# Nanobody designs against a bacterial FeS cluster biogenesis domain-containing protein

Target sequence: MQVDNLIQVSAAARQELLRLGGAELRSAGFLRLVVVPGGCTGLTYEMGIDSVQTPFDRLLYKDEELHVVTDGSSFRYLKGLSIDYSADLVKAGFRFLNPNAAASCGCGSSFSAQEEAAG

Starting nanobody, numbered sequentially like the target: QVQLVESGGGLVQAGGSLRLSCAASGSLSNFRLVGWYRQAPGKQREVVATSLSGLPAEYADSVKGRFTISRDNDKNTVDLQMNNLKPEDTADYYCRATRLTPLFRWESYWGQGTQVTVSS

Here is the predicted structure of the unmutated complex.
Amino acid sequence: MQVDNLIQVSAAARQELLRLGGAELRSAGFLRLVVVPGGCTGLTYEMGIDSVQTPFDRLLYKDEELHVVTDGSSFRYLKGLSIDYSADLVKAGFRFLNPNAAASCGCGSSFSAQEEAAG
Amino acid sequence: QVQLVESGGGLVQAGGSLRLSCAASGSLSNFRLVGWYRQAPGKQREVVATSLSGLPAEYADSVKGRFTISRDNDKNTVDLQMNNLKPEDTADYYCRATRLTPLFRWESYWGQGTQVTVSS
């Protein structure tokens, strides 16, 4: 059985995440991506390596070397997200395209969300 | 480094209540995710409840409606109110607090645990 990925991760983003995560990501670690209050439009993304899973964790993306998980509360804001990375000398960084966003900051790292009655 | 110390455990009859508290040596405001875990003898540690700052708390199915996690800003603590306790709630209970570091890592701190025993 294969699990379809719930987010998209570009080849560039994948490579940068693997570089940042190092050997830990390729062994027992995984990328935890969450939504938290902050940024110019009310919500922002935070991500980093974690190694402690819970049954509350939801799998967003999986391939041979990269697992991306989130928590149950962030999950509704993250379905359908596309993660890209630009190595542009002026604007290097991760880019988030979020179909759940009502508005985004010009930097692309924060967004506002529309409250939904069901997830 | 931040130290977490749990308290409030003990022996209680089935149907009773306990309130566990986790005191931090530093401010918990930097910790996005806090939680309570438990480990019964011979079993793996399991999550009981978590709270991600600014979002609703999540609970294991076995404790929903009976346990409540809360954060107290004045006391710098994370509490777990446990009501209608059952013998299967018997375990060592551990506090966990997690923050994102500049090194692209979620860093967790764990307490040493407090024992809860629920007699039938």
């Amino acid at each position: 059985m294969q699990v379809d990925n719930l987010i998209q991760v570009s080849a560039a983003a994948r490579q940068e995440l693997l570089r940042l995560g190092g050997a830990e990501l390729r062994s027992a670690g995984f990328l935890r991506l969450v939504v938290v209050p902050g940024g110019c439009t009310g919500l922002t993304y935070e991500m980093g390596i974690d190694s402690v899973q819970t049954p509350f964790d939801r799998l967003l993306y999986k391939d041979e070397e990269l697992h991306v998980v989130t928590d149950g509360s962030s999950f509704r804001y993250l379905k359908g997200l596309s993660i890209d990375y630009s190595a542009d000398l002026v604007k290097a960084g991760f880019r988030f395209l979020n179909p759940n966003a009502a508005a985004s900051c010009g930097c692309g790292s924060s967004f506002s969300a529309q409250e939904e009655a069901a997830g | 480094q931040v130290q977490l110390v749990e308290s409030g455990g003990g022996l209680v009859q089935a149907g009773g209540s306990l309130r566990l508290s986790c005191a931090a040596s530093g401010s918990l405001s930097n910790f996005r995710l806090v939680g309570w875990y438990r480990q019964a003898p011979g079993k793996q540690r399991e999550v009981v409840a978590t709270s991600l700052s600014g979002l609703p708390a999540e609970y294991a199915d076995s404790v929903k409606g009976r346990f409540t996690i809360s954060r107290d800003n004045d006391k710098n603590t994370v509490d777990l109110q446990m009501n209608n306790l059952k013998p299967e709630d018997t375990a060592d209970y551990y506090c966990r607090a997690t923050r994102l570091t500049p090194l692209f890592r979620w860093e967790s701190y764990w307490g040493q645990g407090t024992q809860v025993t629920v007699s039938s």

All structures and effects on binding described here are inferred by computation, not observed in experiments.

## Design 1: S53L and L100T

S53L and L100T may leave predicted binding about as strong as in the parent sequence, meaning the best design so far. In the binder's CDR3, Leu100 packs against target Glu46 and Met47, whereas Thr100 keeps Glu46, hydrogen bonds to it and gives up Met47. A polar contact may thus offset a lost nonpolar one. In CDR2, Leu53 only grazes the target, much as serine does. Neither replacement is kept.

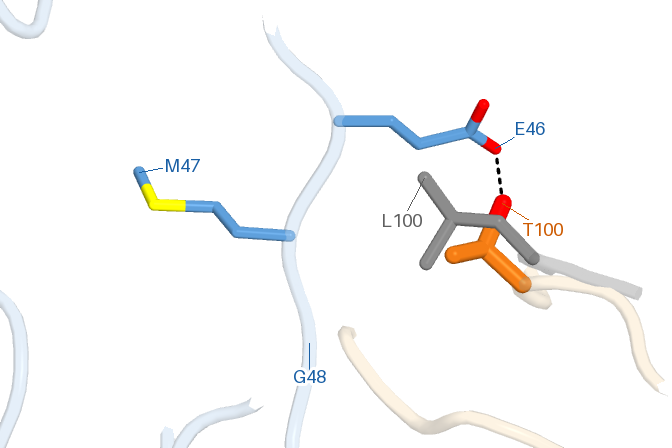
L100T beside target Glu46, Met47 and Gly48, with the old side chain in gray, the new one in orange and target residues in blue. Dashes in these pictures mark polar contacts in a single prediction; the text follows the consensus of the predictions, so the two can differ.

## Design 2: N30R and S53T

In the N30R/S53T variant, the bond with the target is predicted to be stronger than in the parent sequence. The contacts do not explain the gain. Binder position 30, in CDR1, has no lasting contact as either residue, and Thr53 skims target Pro37 just as serine does. Both replacements are carried forward.

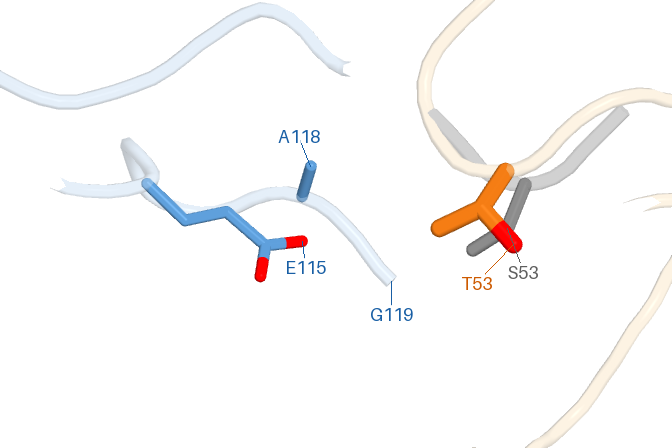
S53T with target Glu115, Ala118 and Gly119.

## Design 3: L52A and T53N

Binding by the L52A/T53N variant is expected to resemble that of the parent sequence. Shortening binder Leu52 removes its packing on target Val34, while Asn53 stays at the fringe of target Pro37. Binder Pro56 loses a backbone hydrogen bond to target Ser73. Meanwhile, binder Arg32 moves its salt bridge from target Glu46 to Asp71 and picks up Val34 and the Val35 backbone, which may compensate. The parent sequence stays.

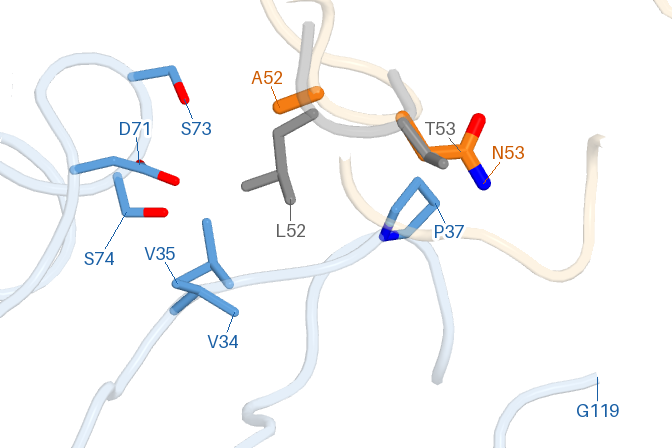
L52A and T53N with target residues including Val34, Val35, Pro37, Asp71 and Ser73.

## Design 4: R32K and W106T

After R32K and W106T, the binder is predicted to bind far more loosely, and no reliable bound arrangement emerges. In the parent sequence, binder Arg32 forms a salt bridge with target Glu46. Trp106, in CDR3, lies across target Arg32, Val34, Glu46, Met47, Gly48 and Asp50 and hydrogen bonds to the target backbone. Lysine retains the charge, but threonine cannot cover the surface of an indole ring, so W106T is the likelier cause. Both are discarded.

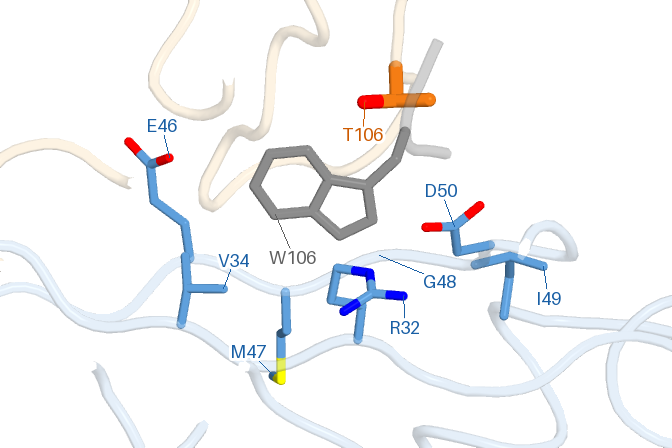
W106T, with the variant laid onto the parent's pose, beside target Arg32, Val34 and Glu46 through Asp50.

## Design 5: F104Y and R105I

F104Y and R105I may render the binder far less potent than the parent sequence, according to the prediction. Binder Phe104 sits against a nonpolar patch formed by target Leu20, Gly21, Leu31, Met47, Gly48 and Ile49. Tyr104 keeps the backbone hydrogen bond to Ile49 but loses this packing, perhaps because the patch cannot accommodate a hydroxyl. Ile105 also forfeits the arginine's salt bridge to target Glu24, so either replacement could contribute. Neither is kept.

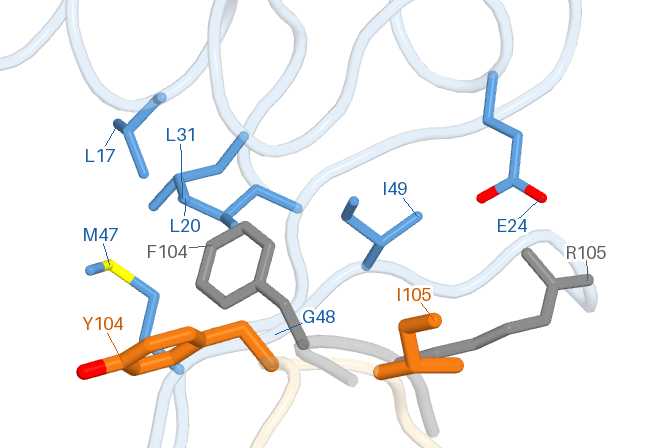
F104Y and R105I with target Leu17, Leu20, Glu24, Leu31 and Met47 through Ile49.

## Design 6: L33Y and L55F

The L33Y/L55F variant has a stronger computed bond with the target than the parent sequence. Binder Leu33, in CDR1, makes no consistent contact, but Tyr33 reaches target Arg32, Val34 and Asp71 and hydrogen bonds to the aspartate. A ring with a polar tip suits this mixed surface. In CDR2, Phe55 retains leucine's contacts with target Ser73 and Tyr77 and exchanges Ser74 for Val35. These additions plausibly outweigh the packing lost by binder Leu52 and Trp106. Both replacements enter the parent sequence.

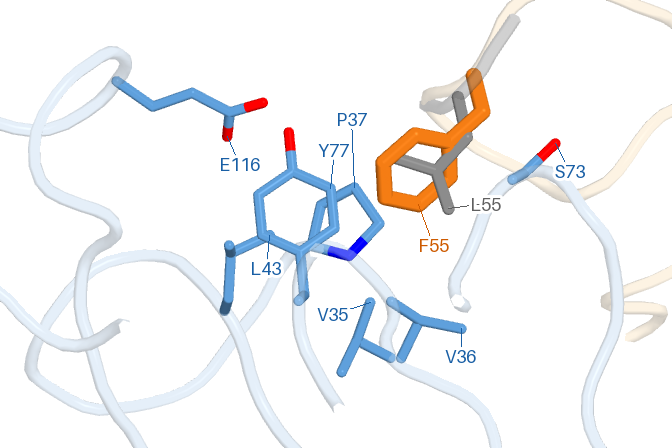
L55F with target residues including Val35, Val36, Pro37, Ser73 and Tyr77.

## Design 7: T53N and F104P

Predicted binding by the T53N/F104P variant trails that of the parent sequence. Binder Pro104 preserves the backbone hydrogen bond to target Ile49 but packs only on Gly48, leaving Leu20, Leu31 and Met47 behind. Neighboring Arg105 also loses contacts with target Leu20 and Ile49. Asn53 remains peripheral and is tolerated in design 3, which points to the missing phenyl ring. The pair is dropped.

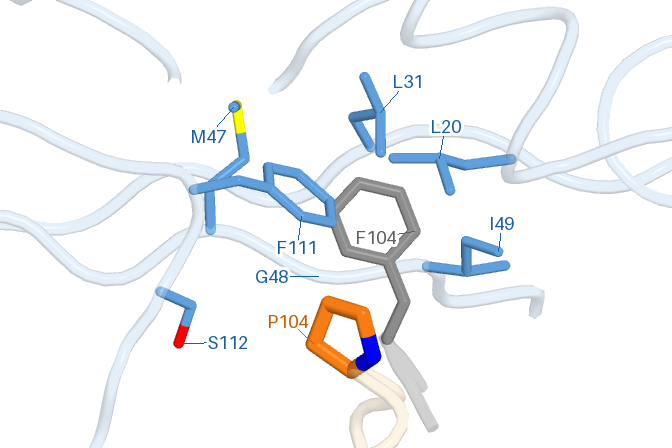
F104P with target residues including Leu20, Leu31, Met47, Gly48 and Ile49.

## Design 8: Y33I and F104V

After Y33I and F104V, the model suggests looser binding. Binder Ile33 lacks the hydroxyl that bonds to target Asp71 and only brushes target Arg32. Val104 holds the backbone bond to target Ile49 but appears too short to reach the nonpolar patch, suggesting that hydrophobicity alone is insufficient there. New packing of binder Leu52 on target Val34 and Val36 does not make up the difference. The parent sequence is unchanged.

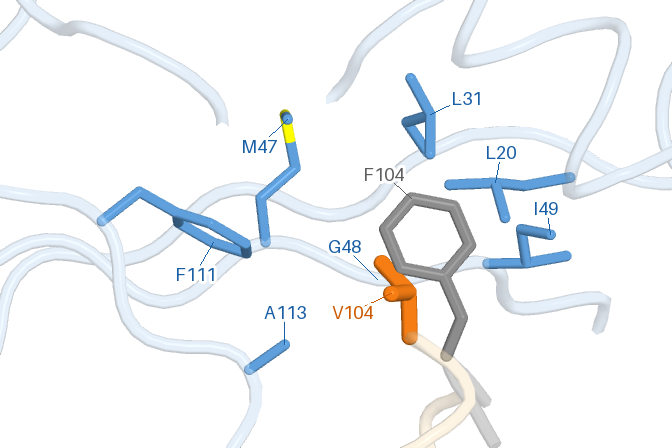
F104V with target residues including Leu20, Leu31, Met47, Gly48 and Ile49.

## Design 9: Y33R and E58P

Y33R and E58P may make the binder much less potent in the model than the parent sequence. Binder Arg33 loses the tyrosine's contacts with target Val34 and Asp71 and places a positive charge near target Arg32, where repulsion is likely. In CDR2, Pro58 still packs on target Phe56 but loses glutamate's packing and hydrogen bond at Gly72, and it may also constrain the backbone. Neither replacement goes forward.

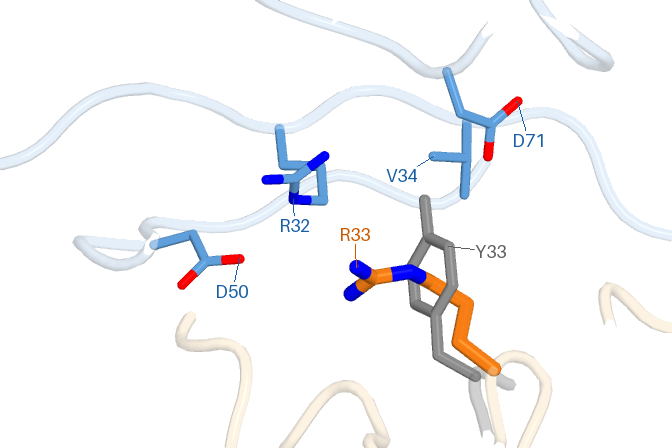
Y33R with target Arg32, Val34, Asp50 and Asp71.

## Design 10: F55L and Y59K

In the F55L/Y59K variant, the modelled bond is weaker than in the parent sequence. Binder Leu55 keeps target Ser73 and Tyr77 but no longer reaches Val35. Position 59 scarcely meets target Phe56 as either tyrosine or lysine, although binder Thr50 loses its packing on that ring. The cost could come from either replacement or their combination, and both are set aside.

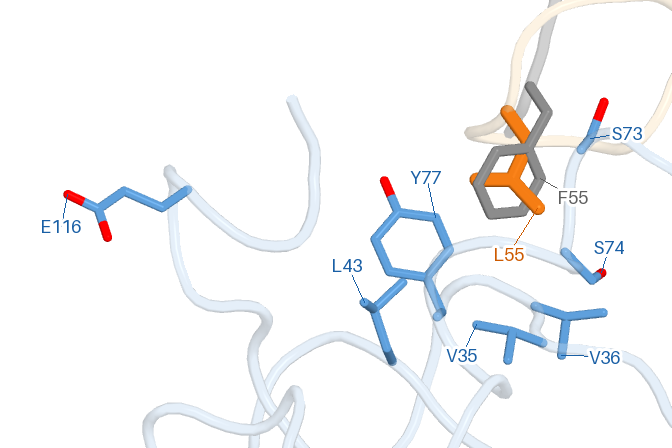
F55L with target residues including Val35, Ser73, Ser74 and Tyr77.

## Design 11: F55W and R96G

Binding by the F55W/R96G variant is predicted to fall short of the parent's. Despite its size, binder Trp55 touches target Ser73 and Tyr77 without reaching Val35. Gly96 removes the arginine's packing on target Val52 and may loosen the base of CDR3. Binder Arg32 again turns from target Glu46 to Asp71, and Tyr33 loses target Val34. The individual effects cannot be separated, and the parent sequence stands.

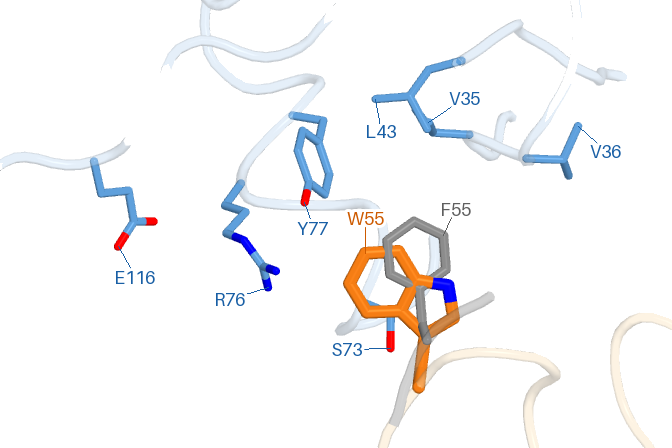
F55W with target residues including Val35, Ser73, Arg76 and Tyr77.

## Design 12: T50F and W106M

After T50F and W106M, the binder is expected to hold the target far more loosely. Binder Phe50 packs on target Phe56, as threonine already does. Met106 keeps the backbone bond to target Ile49 but loses tryptophan's packing on Arg32, Val34 and Glu46 and its hydrogen bonds to the Arg32 and Gly48 backbones. Binder Tyr33 and Glu58 shed contacts too. Together with design 4, this suggests a need for the broad, hydrogen-bonding indole, though neither design tests it alone. Both replacements are discarded.

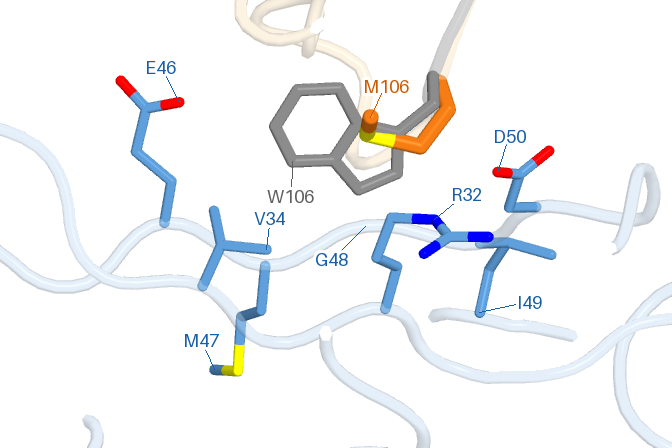
W106M with target Arg32, Val34 and Glu46 through Asp50.

## Design 13: F55Y and R105A

F55Y and R105A may leave the binder's computed potency level with that of the parent sequence. Binder Tyr55 retains phenylalanine's packing and adds a hydrogen bond to the target Val35 backbone. Ala105 gives up the salt bridge to target Glu24 and the hydrogen bond to the Leu20 backbone. Either these matter little or Tyr55 compensates, and the result hints that Tyr104 is the larger problem in design 5. Neither replacement is adopted.

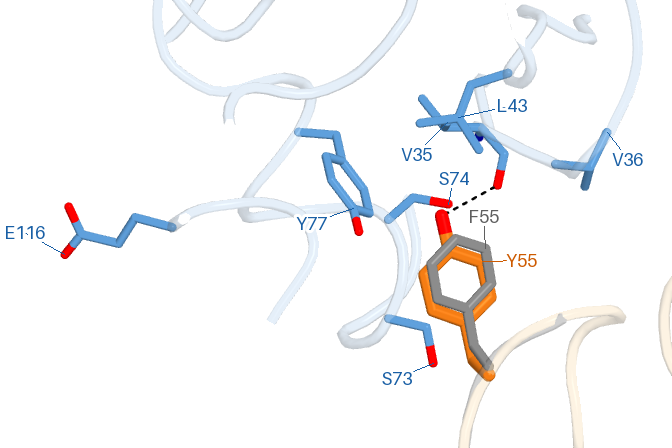
F55Y with target residues including Val35, Ser73, Ser74 and Tyr77.

## Design 14: Y59W and R105W

In the Y59W/R105W variant, the bond is predicted to be about as strong as in the parent sequence. Binder Trp105 packs on target Glu24 and Ile49 without arginine's polar bonds, further suggesting that the salt bridge is dispensable. Trp59 stays at the margin of target Phe56, and binder Arg32 switches from target Glu46 to Asp71. The parent sequence is retained.

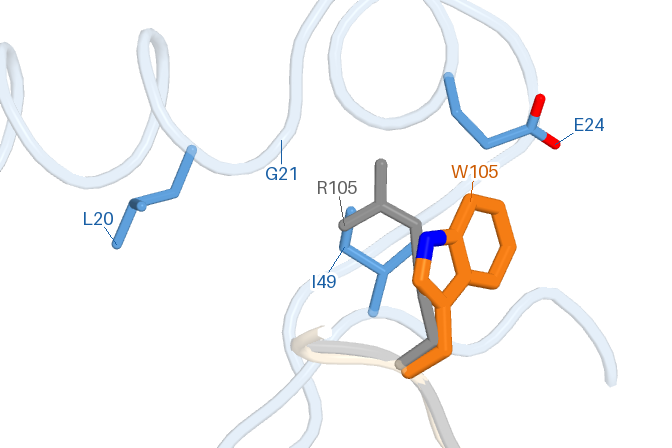
R105W with target Leu20, Gly21, Glu24 and Ile49.

## Design 15: F55L and E58Q

Modelled binding by the F55L/E58Q variant resembles that of the parent sequence. Binder Leu55 again loses target Val35, while Leu52 gains Val34. Gln58 keeps the packing on target Phe56 and Gly72 and loses the hydrogen bond to Gly72, but it removes a negative charge near target Asp71. That relief may offset the smaller side chain at 55, or Lys59 may account for the loss in design 10. The pair is not carried forward.

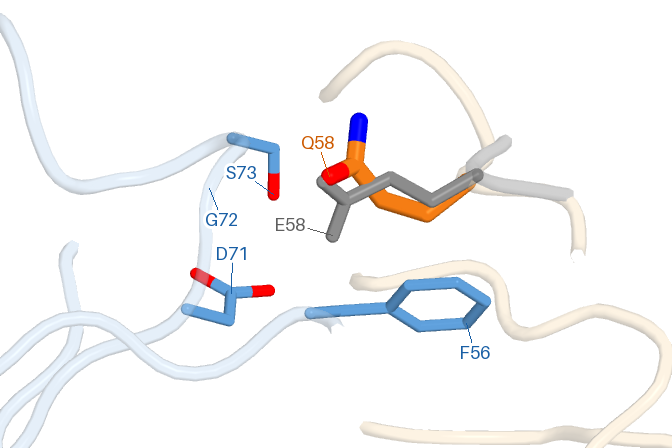
E58Q with target Phe56, Asp71, Gly72 and Ser73.

## Design 16: T53V and A57G

After T53V and A57G, the binder is predicted to bind more tightly. Exchanging threonine's hydroxyl for a methyl takes binder position 53 from a glancing contact with target Pro37 to packing on nonpolar Val36. Binder Leu52 joins it there, although Phe55 loses target Val35. Gly57 has no stable contact, like the alanine before it, but may help CDR2 settle differently. Both replacements join the parent sequence.

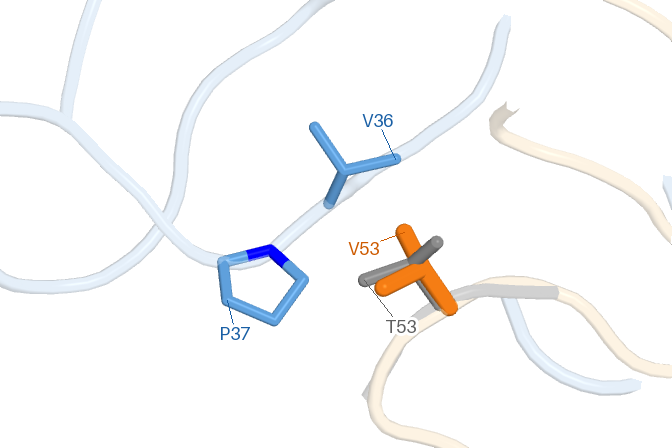
T53V with target Val36 and Pro37.

## Design 17: F55Y and Y59L

F55Y and Y59L may give the same predicted potency as the parent sequence. Binder Tyr55 restores packing on target Val35 and hydrogen bonds to its backbone, while binder Arg32 loses target Val36. Leu59 hardly engages target Phe56. As in design 13, the extra hydrogen bond brings no evident net gain, and neither replacement is kept.

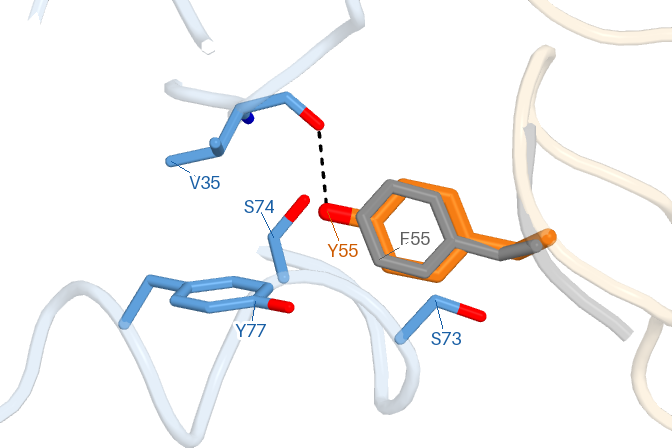
F55Y with target Val35, Ser73, Ser74 and Tyr77.

## Design 18: Y33I and V53T

In the Y33I/V53T variant, the computed bond is about as strong as in the parent sequence. Binder Ile33 loses the tyrosine's packing and its hydrogen bond to target Asp71, and Thr53 merely brushes target Val36 and Pro37. Binder Trp106 gains target Met47, but the contacts do not readily explain why the losses cost so little. The result cautions against crediting Tyr33 or Val53 alone for earlier gains, and points to Val104 as the main liability in design 8. The parent sequence stays.

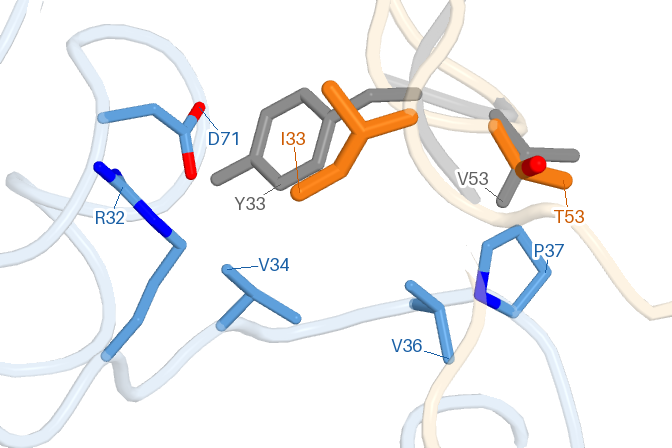
Y33I and V53T with target Arg32, Val34, Val36, Pro37 and Asp71.

## The resulting binder

Design 16 is the best overall. It carries N30R, L33Y, S53V, L55F and A57G relative to the starting nanobody and is predicted to bind far better, with a confidently modelled interface.

Final sequence: QVQLVESGGGLVQAGGSLRLSCAASGSLSRFRYVGWYRQAPGKQREVVATSLVGFPGEYADSVKGRFTISRDNDKNTVDLQMNNLKPEDTADYYCRATRLTPLFRWESYWGQGTQVTVSS

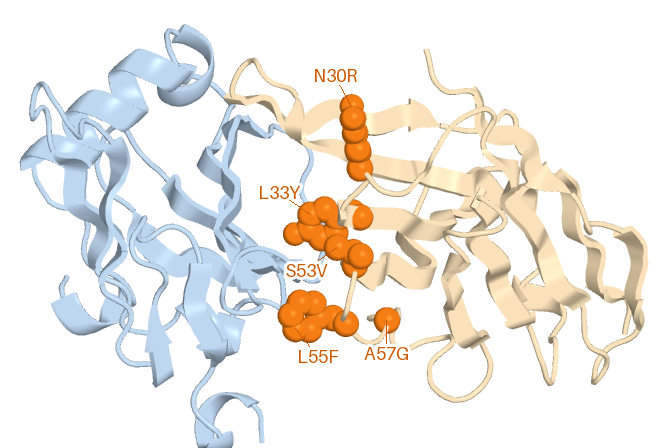
The final complex, with the target in pale blue, the binder in pale orange and side chains that differ from the start as orange spheres.

## What this target wants from a binder

The predictions favor a CDR3 that pairs its backbone with target Ile49 and presents two aromatic side chains. Binder Phe104 covers the nonpolar patch of target Leu17, Leu20, Leu31 and Met47, while Trp106 spans target Arg32, Val34, Glu46 and Asp50 and hydrogen bonds to the backbone. Every design replacing either residue fares worse, though always alongside a second replacement.

Around this core, the favored binder keeps Arg32 within reach of a target carboxylate, Glu46 or Asp71, and Arg96 against target Val52. Tyr33 suits the surface by target Asp71, though isoleucine can be tolerated. In CDR2, the models favor nonpolar residues at 52 and 53 against target Val36, together with Gly57, and phenylalanine or tyrosine at 55 against target Ser73 and Tyr77. Binder Val47, Thr50 and glutamate or glutamine at 58 cover target Phe56. Positions 59, 100 and 105 appear more permissive.

The predictions argue against smaller side chains at binder positions 104 and 106 and a hydroxyl on the ring at 104. They also disfavor pairing a positive charge at 33, beside target Arg32, with proline at 58.